The binder covers a surface of short strands, helical turns and loops on a DUF5666 domain-containing protein, where exposed backbone lies among polar, charged and aromatic side chains. The binder is a 125-residue nanobody (VHH), numbered sequentially along its chain. All structures here are computed, and every statement about binding is a prediction drawn from a modeled interface, not a measurement.

Target sequence: MRGTVAALLGCLVLTGCASDWQAEVTYEVTKVYDYKMSAGSDPVKRAQLELSGSAPSGVLAKDSLSPQTVDLADISGSAEVGDKVTCTAKQHSRGATQTNPVQTELSGCRKA

Starting binder: EVQLLESGGGEVQPGGSLRLSCAASGFTYDIYSSSWYRQAPGKQREWVSTIDFDGDTYYAESVKGRFTISRDNAKNTLYLQMSSLRAEDTAVYYCAKRAYDPSRPRGVTASYYYWGQGTLVTVKP

Predicted starting complex, target first:
């Protein structure tokens, strides 16, 4: 389902159902940029990741899956713009609303 | 509690102008990007415009040269200045924001994509 929170069929007619989704997702690095947590901190490198190809089956919210940003140092390997990066992506929904949107969590990112 | 509230919609003649606002409150996370989307009745929601954390702006081809996205960070408010409005611009306009939770452990990135409730823009003859 593009651009929408996907819930199990039973959840669409009921109040506040929880849903979970997980997959290995391949991204392309589209930007590497400096980020400062505060004006006095040293900058850290971050990578902007954009979905490579179609979203995996059953994704809860495609718009939440991409684009993403991660610290460059958290990608195993020496990633640069144009590289493919595979991460474990998890999505959690507790009946997504303005105040409780679908959460997307990336971990285990590595150069493909 | 995070909230996004759009305002500024209404009825306007073709060729007219409107400025939409999206007031944000309750954010404790880093905002990576802010966007406008729109949805006409019976149609899929479509992307209109985005402003990134570094101020870069992007527009759908159908609105380039007519719409301008901007923000006022001191007021936590996102704007869409719409000019030269056409009948096909009639839609409910939504604000969306992507935010990151900086409290996650090393090697884990958590993000949220928040949506407002929408404001209606009607372009009439």
């Amino acid at each position: 389902m593009r651009g929408t929170v996907a819930a199990l069929l039973g959840c669409l007619v009921l109040t506040g159902c929880a849903s979970d989704w997980q997959a290995e997702v391949t991204y392309e690095v589209t930007k590497v940029y400096d980020y400062k947590m505060s004006a006095g901190s040293d900058p850290v490198k971050r990578a902007q990741l954009e979905l490579s190809g179609s979203a995996p089956s059953g994704v809860l919210a495609k718009d939440s899956l991409s684009p993403q940003t991660v610290d460059l140092a958290d990608i195993s390997g020496s990633a640069e713009v144009g590289d493919k990066v595979t991460c474990t992506a998890k999505q959690h929904s507790r009946g997504a609303t303005q105040t409780n949107p679908v959460q997307t969590e990336l971990s285990g990112c590595r150069k493909a | 509690e995070v909230q996004l509230l759009e305002s500024g919609g209404g009825e306007v003649q073709p060729g007219g102008s409107l400025r939409l606002s999206c007031a944000a409150s309750g954010f404790t996370y880093d905002i990576y990007s802010s966007s406008w989307y729109r949805q006409a009745p019976g149609k899929q929601r479509e992307w209109v415009s985005t402003i990134d954390f570094d101020g870069d702006t992007y527009y759908a081809e159908s609105v380039k040269g007519r719409f301008t996205i901007s923000r006022d960070n001191a007021k936590n408010t996102l704007y869409l200045q719409m000019s030269s409005l056409r009948a096909e611009d009639t839609a409910v306009y939504y604000c969306a924001k992507r935010a990151y939770d900086p409290s996650r452990p090393r090697g884990v990135t958590a993000s949220y994509y928040y949506w407002g409730q929408g404001t209606l823009v009607t372009v009439k003859p």

Most starting contacts come from the binder's third hypervariable loop, CDR3. Its T109 and S111 pair backbone to backbone with target L106 and T104, while its R98 hydrogen bonds to the backbone of target D63, S64, S66 and P67. Each step applies one or two swaps to the parent, the best binder up to that point.

In step 1, A to R at position 110 appears, in the model, to improve binding to the target. The alanine only grazes target Q103, T104 and E105, whereas the arginine lies against Q103 and E105 and forms a salt bridge with the latter. A long, positive side chain plausibly suits this acidic spot well enough to outweigh a lost hydrogen bond between the binder's G107 backbone and target D74. This variant becomes the parent.

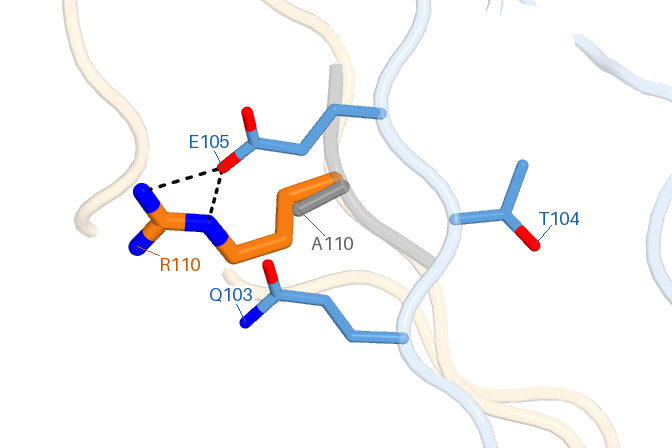
A to R at position 110 beside target Q103, T104 and E105, with the old side chain gray, the new one orange and target residues blue. Throughout, dashed lines are the polar contacts of just the one model drawn; only those that persist from model to model count as bonds in the text.

Step 2 combines Y to A at position 32 with R to S at position 110, and this form is predicted to perform worse than the parent. Alanine gives up the tyrosine's packing against target Y33 and T69. Serine hydrogen bonds to target Q103 but cannot replace the salt bridge. Either loss could be responsible, and a new hydrogen bond from binder Y58 to target K31 does not compensate.

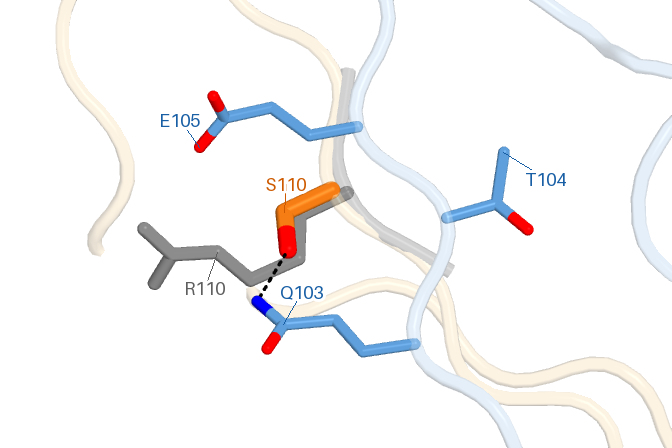
R to S at position 110 beside target Q103, T104 and E105.

In step 3, incorporating R to G at position 110 is expected to reduce affinity sharply. The contacts with target Q103 and E105 disappear, and the binder shifts, separating its F53, R104 and S111 from their interactions with target Y33, D71 and Q68, respectively. Glycine's flexibility may compound the loss of the side chain.

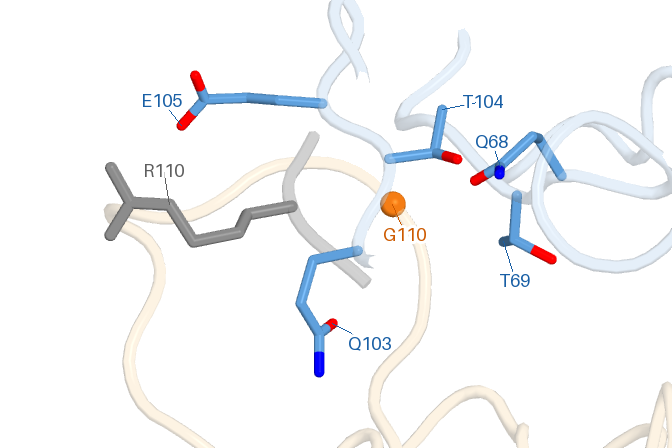
R to G at position 110 with target Q68, T69, Q103, T104 and E105.

Under step 4, D to S at position 30 plus R to S at position 98, predicted affinity moves steeply downward. Binder S30 gains a hydrogen bond to target Y35, but S98 loses the arginine's bonds to the backbone of target D63 and S64. The shortened reach at position 98 is the likelier cause, although the swaps are not tested separately.

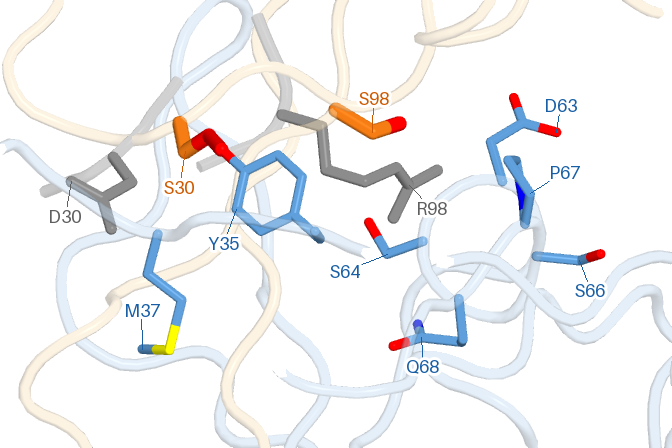
R to S at position 98 and D to S at position 30, with target Y35, M37, D63, S64 and P67.

In comparison to the parent, the step 5 binder, carrying Y to T at position 32 and R to H at position 110, shows a large loss of modeled affinity. Threonine still meets target T69 but no longer Y33. Histidine, shorter than arginine and mostly uncharged, merely brushes target E105. Both changes may contribute.

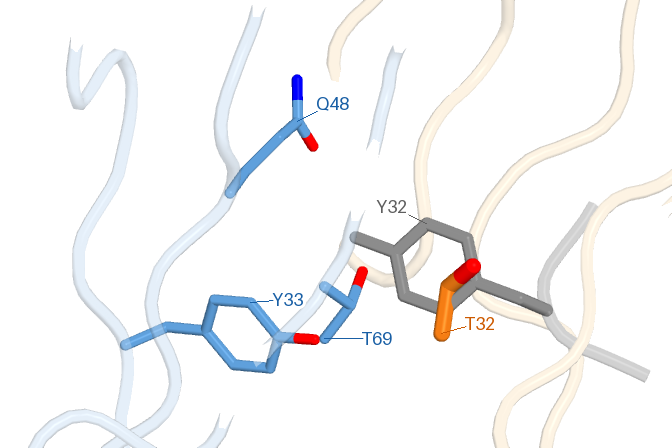
Y to T at position 32 beside target Y33, Q48 and T69.

In step 6, S to Y at position 111 is predicted to impair binding severely. The tyrosine keeps the backbone pairing with target T104, rests on target Q68 and T69, and bonds to the T69 backbone. However, the serine's hydrogen bond to Q68 is gone, and binder Y100 no longer packs against T69. The ring probably competes for space that the loop already uses.

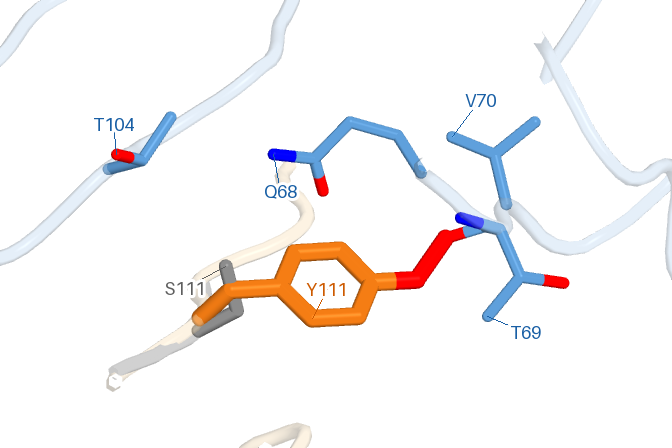
S to Y at position 111 among target Q68, T69, V70 and T104.

Against the target, the step 7 form, with T to L at position 109 and R to A at position 110, is computed to perform far worse than the parent. Leucine retains the contact with target V70 and the backbone pairing with target L106, and adds packing against L106. Alanine makes no lasting contact, and binder R104 switches its salt bridge from target D71 to E105. This pair alone cannot apportion the loss.

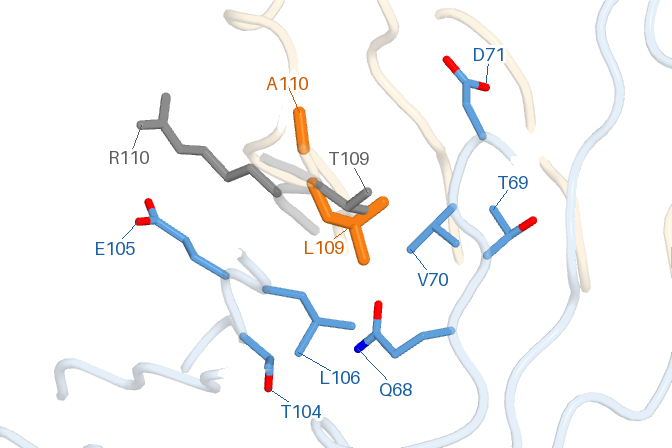
T to L at position 109 and R to A at position 110, with target V70, D71, E105 and L106.

Step 8 incorporates T to L at position 109 alone, which is expected to reduce affinity greatly. The parent's threonine sits against target V70, but the variant cannot be placed reliably, so its contacts offer no explanation. Leucine is thus disfavored even with binder R110 present, perhaps because the paired strands suit a compact, beta-branched residue.

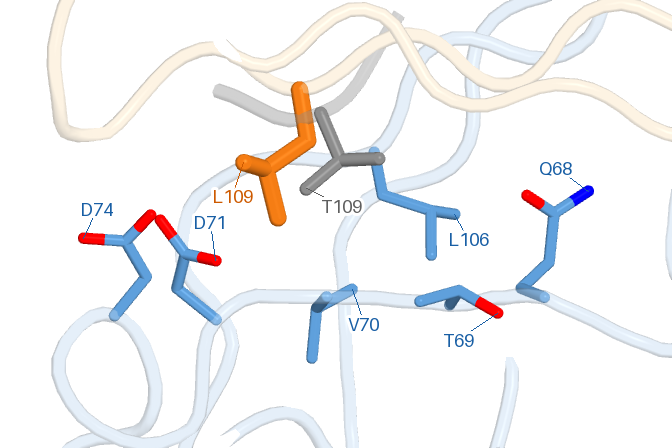
T to L at position 109 with target Q68, T69, V70, D71, D74 and L106.

Under S to H at position 111, in step 9, computed affinity moves downward. Histidine preserves the hydrogen bonds to target Q68 and T104 and adds contacts with target T69 and L106, yet binder R110 loses its packing against target E105. Extra bulk again seems to disturb a neighbor, and the retained Q68 bond may explain why the penalty is smaller than with tyrosine.

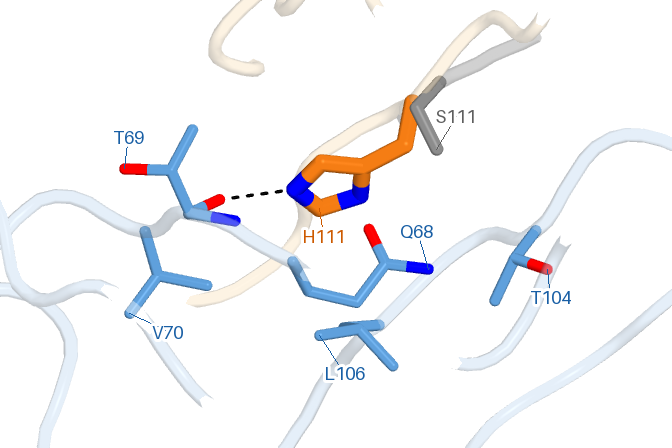
S to H at position 111 among target Q68, T69, V70, T104 and L106.

Relative to the parent, the step 10 binder carrying R to Y at position 98 shows a large predicted loss of affinity. No dependable bound arrangement emerges, so any explanation is tentative. A rigid, neutral ring is unlikely to reproduce the hydrogen bonds that arginine offers to the backbone of target D63 and S64.

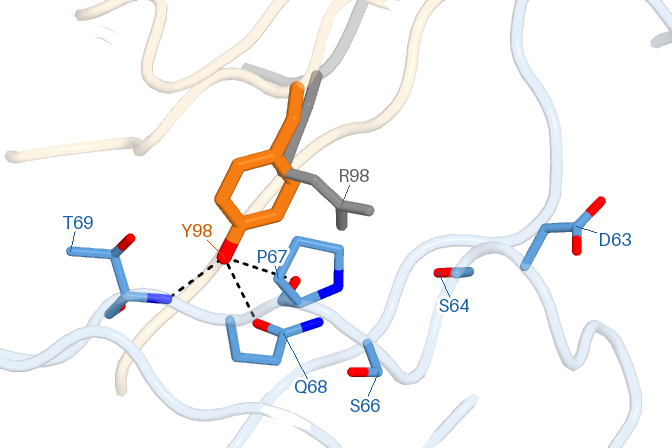
R to Y at position 98 with target D63, S64, S66 and P67.

In step 11, R to V at position 98 with S to L at position 111 appears to impair modeled binding heavily. Valine has no persistent contact with the target. Leucine leans on target Q68 and T69 but loses the serine's hydrogen bonds to target Q68 and T104. Several surrounding contacts rearrange, and new ones, including binder Y100 with target R46, apparently cannot offset the removal of two polar anchors.

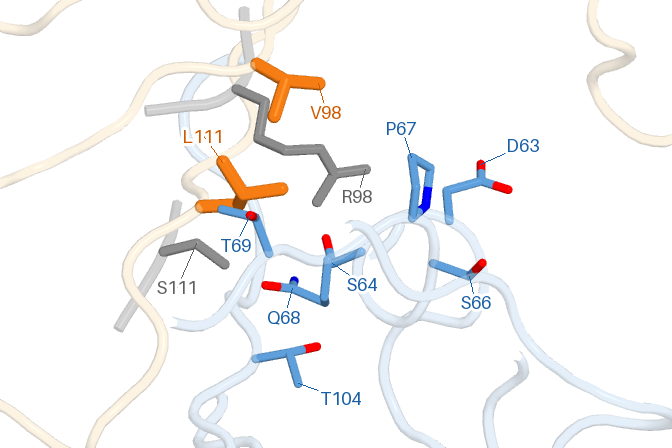
S to L at position 111 and R to V at position 98, with target D63, S64, Q68, T69 and T104.

Step 12 combines D to S at position 56 with Y to L at position 113, and this form is predicted to perform far better than the parent. Serine lightly touches target K31, whereas the aspartate has no stable partner. Leucine lies against target D63 and S64, as the tyrosine does, and binder D52 gains a hydrogen bond to target Q48. Leucine may fit more comfortably, or removing a charge may help the acidic CDR2 loop settle, but these modest contact changes do not explain so large an effect, and neither swap can be credited alone. Both pass into the new parent.

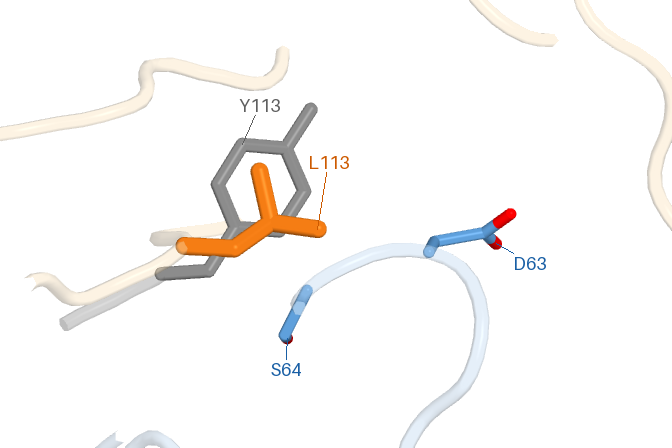
Y to L at position 113 beside target D63 and S64.

In step 13, incorporating Y to W at position 114 is expected to leave affinity essentially unaltered. Either ring rests on target P101, and the larger one finds no additional partner. The parent keeps its tyrosine.

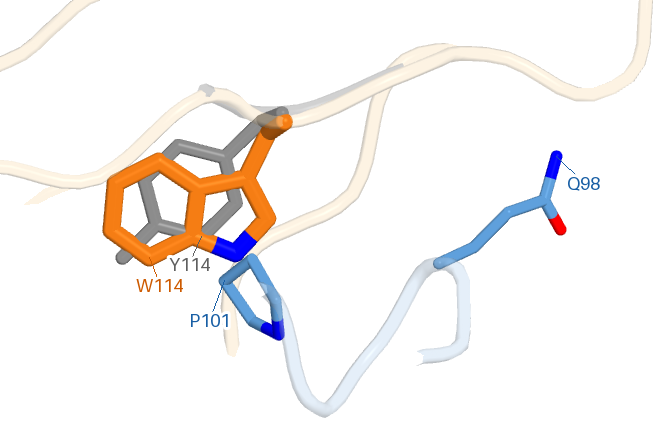
Y to W at position 114 beside target Q98 and P101.

Under L to Q at position 113, in step 14, predicted affinity falls a long way. Glutamine leaves target D63 and S64 and only skims P67. The binder shifts, and its D30, F53 and R98 lose their packing against target Y35, Y33 and P67, respectively. A largely nonpolar side chain here probably helps to seat the whole binder.

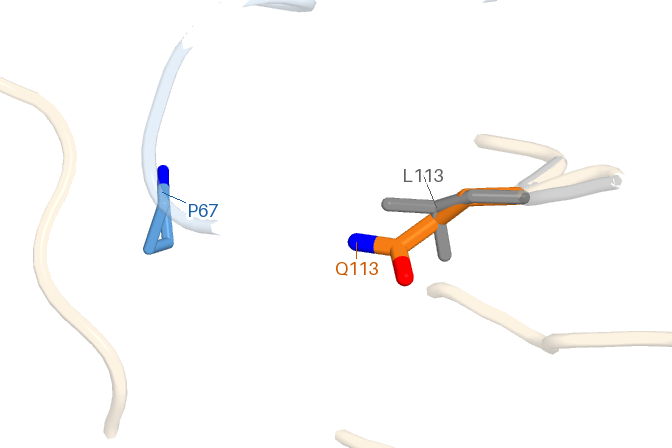
L to Q at position 113 near target P67, with the parent superimposed on the variant's pose.

In comparison to the parent, the step 15 binder, carrying R to K at position 98 and Y to F at position 112, shows a loss of computed affinity. Lysine still bonds to the target backbone, at D63 and P67. Phenylalanine keeps the packing against target P101 and Q103 but, lacking a hydroxyl, loses the hydrogen bond to Q103. Binder D52 and Q117 also lose bonds to target Q48 and Q98, although binder L113 gains backbone pairing with target V102. Either conservative swap could carry the cost.

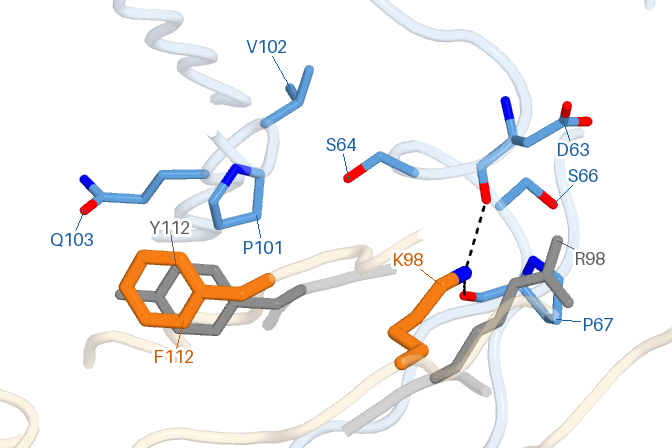
R to K at position 98 and Y to F at position 112, with target D63, P67, P101, V102 and Q103.

In step 16, Y to Q at position 58 appears to have no appreciable effect on predicted binding. The tyrosine scarcely reaches target K31 and the glutamine holds no contact, consistent with a peripheral position. The parent is retained.

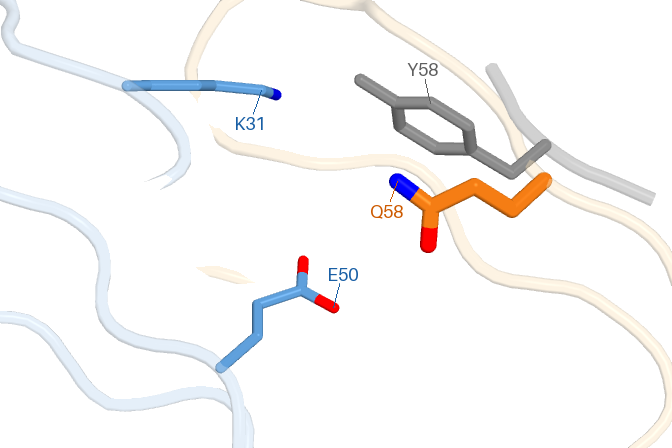
Y to Q at position 58 near target K31 and E50.

The best design overall is the step 12 variant, which carries A to R at position 110, D to S at position 56 and Y to L at position 113. It is predicted to bind far better than the start, and its interface is modeled with confidence.

Best binder: EVQLLESGGGEVQPGGSLRLSCAASGFTYDIYSSSWYRQAPGKQREWVSTIDFDGSTYYAESVKGRFTISRDNAKNTLYLQMSSLRAEDTAVYYCAKRAYDPSRPRGVTRSYLYWGQGTLVTVKP

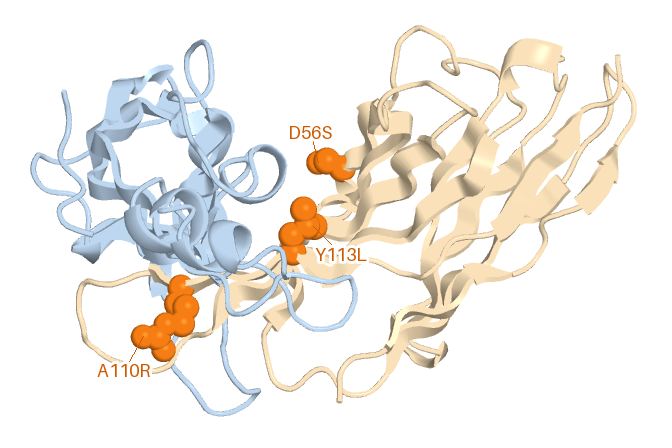
The whole complex, with the target pale blue, the binder pale orange and the side chains that differ from the start as orange spheres.

For this target, the predictions favor a CDR3 that pairs with the strand running from target T104 to L106. In the binder, they favor compact threonine at 109, arginine at 110 to meet target E105, and small, polar serine at 111 to bond with target Q68. Near target D63, they favor arginine at binder position 98 for backbone hydrogen bonding and nonpolar leucine at 113, the latter introduced together with serine at 56. The binder's tyrosines at 32 and 112 seem worth keeping, although the evidence comes only from paired swaps, while 114 accepts tryptophan and 58 accepts glutamine. The models disfavor leucine at 109, shorter neutral residues at 110, bulk at 111, glutamine at 113 and replacement of the arginine at 98.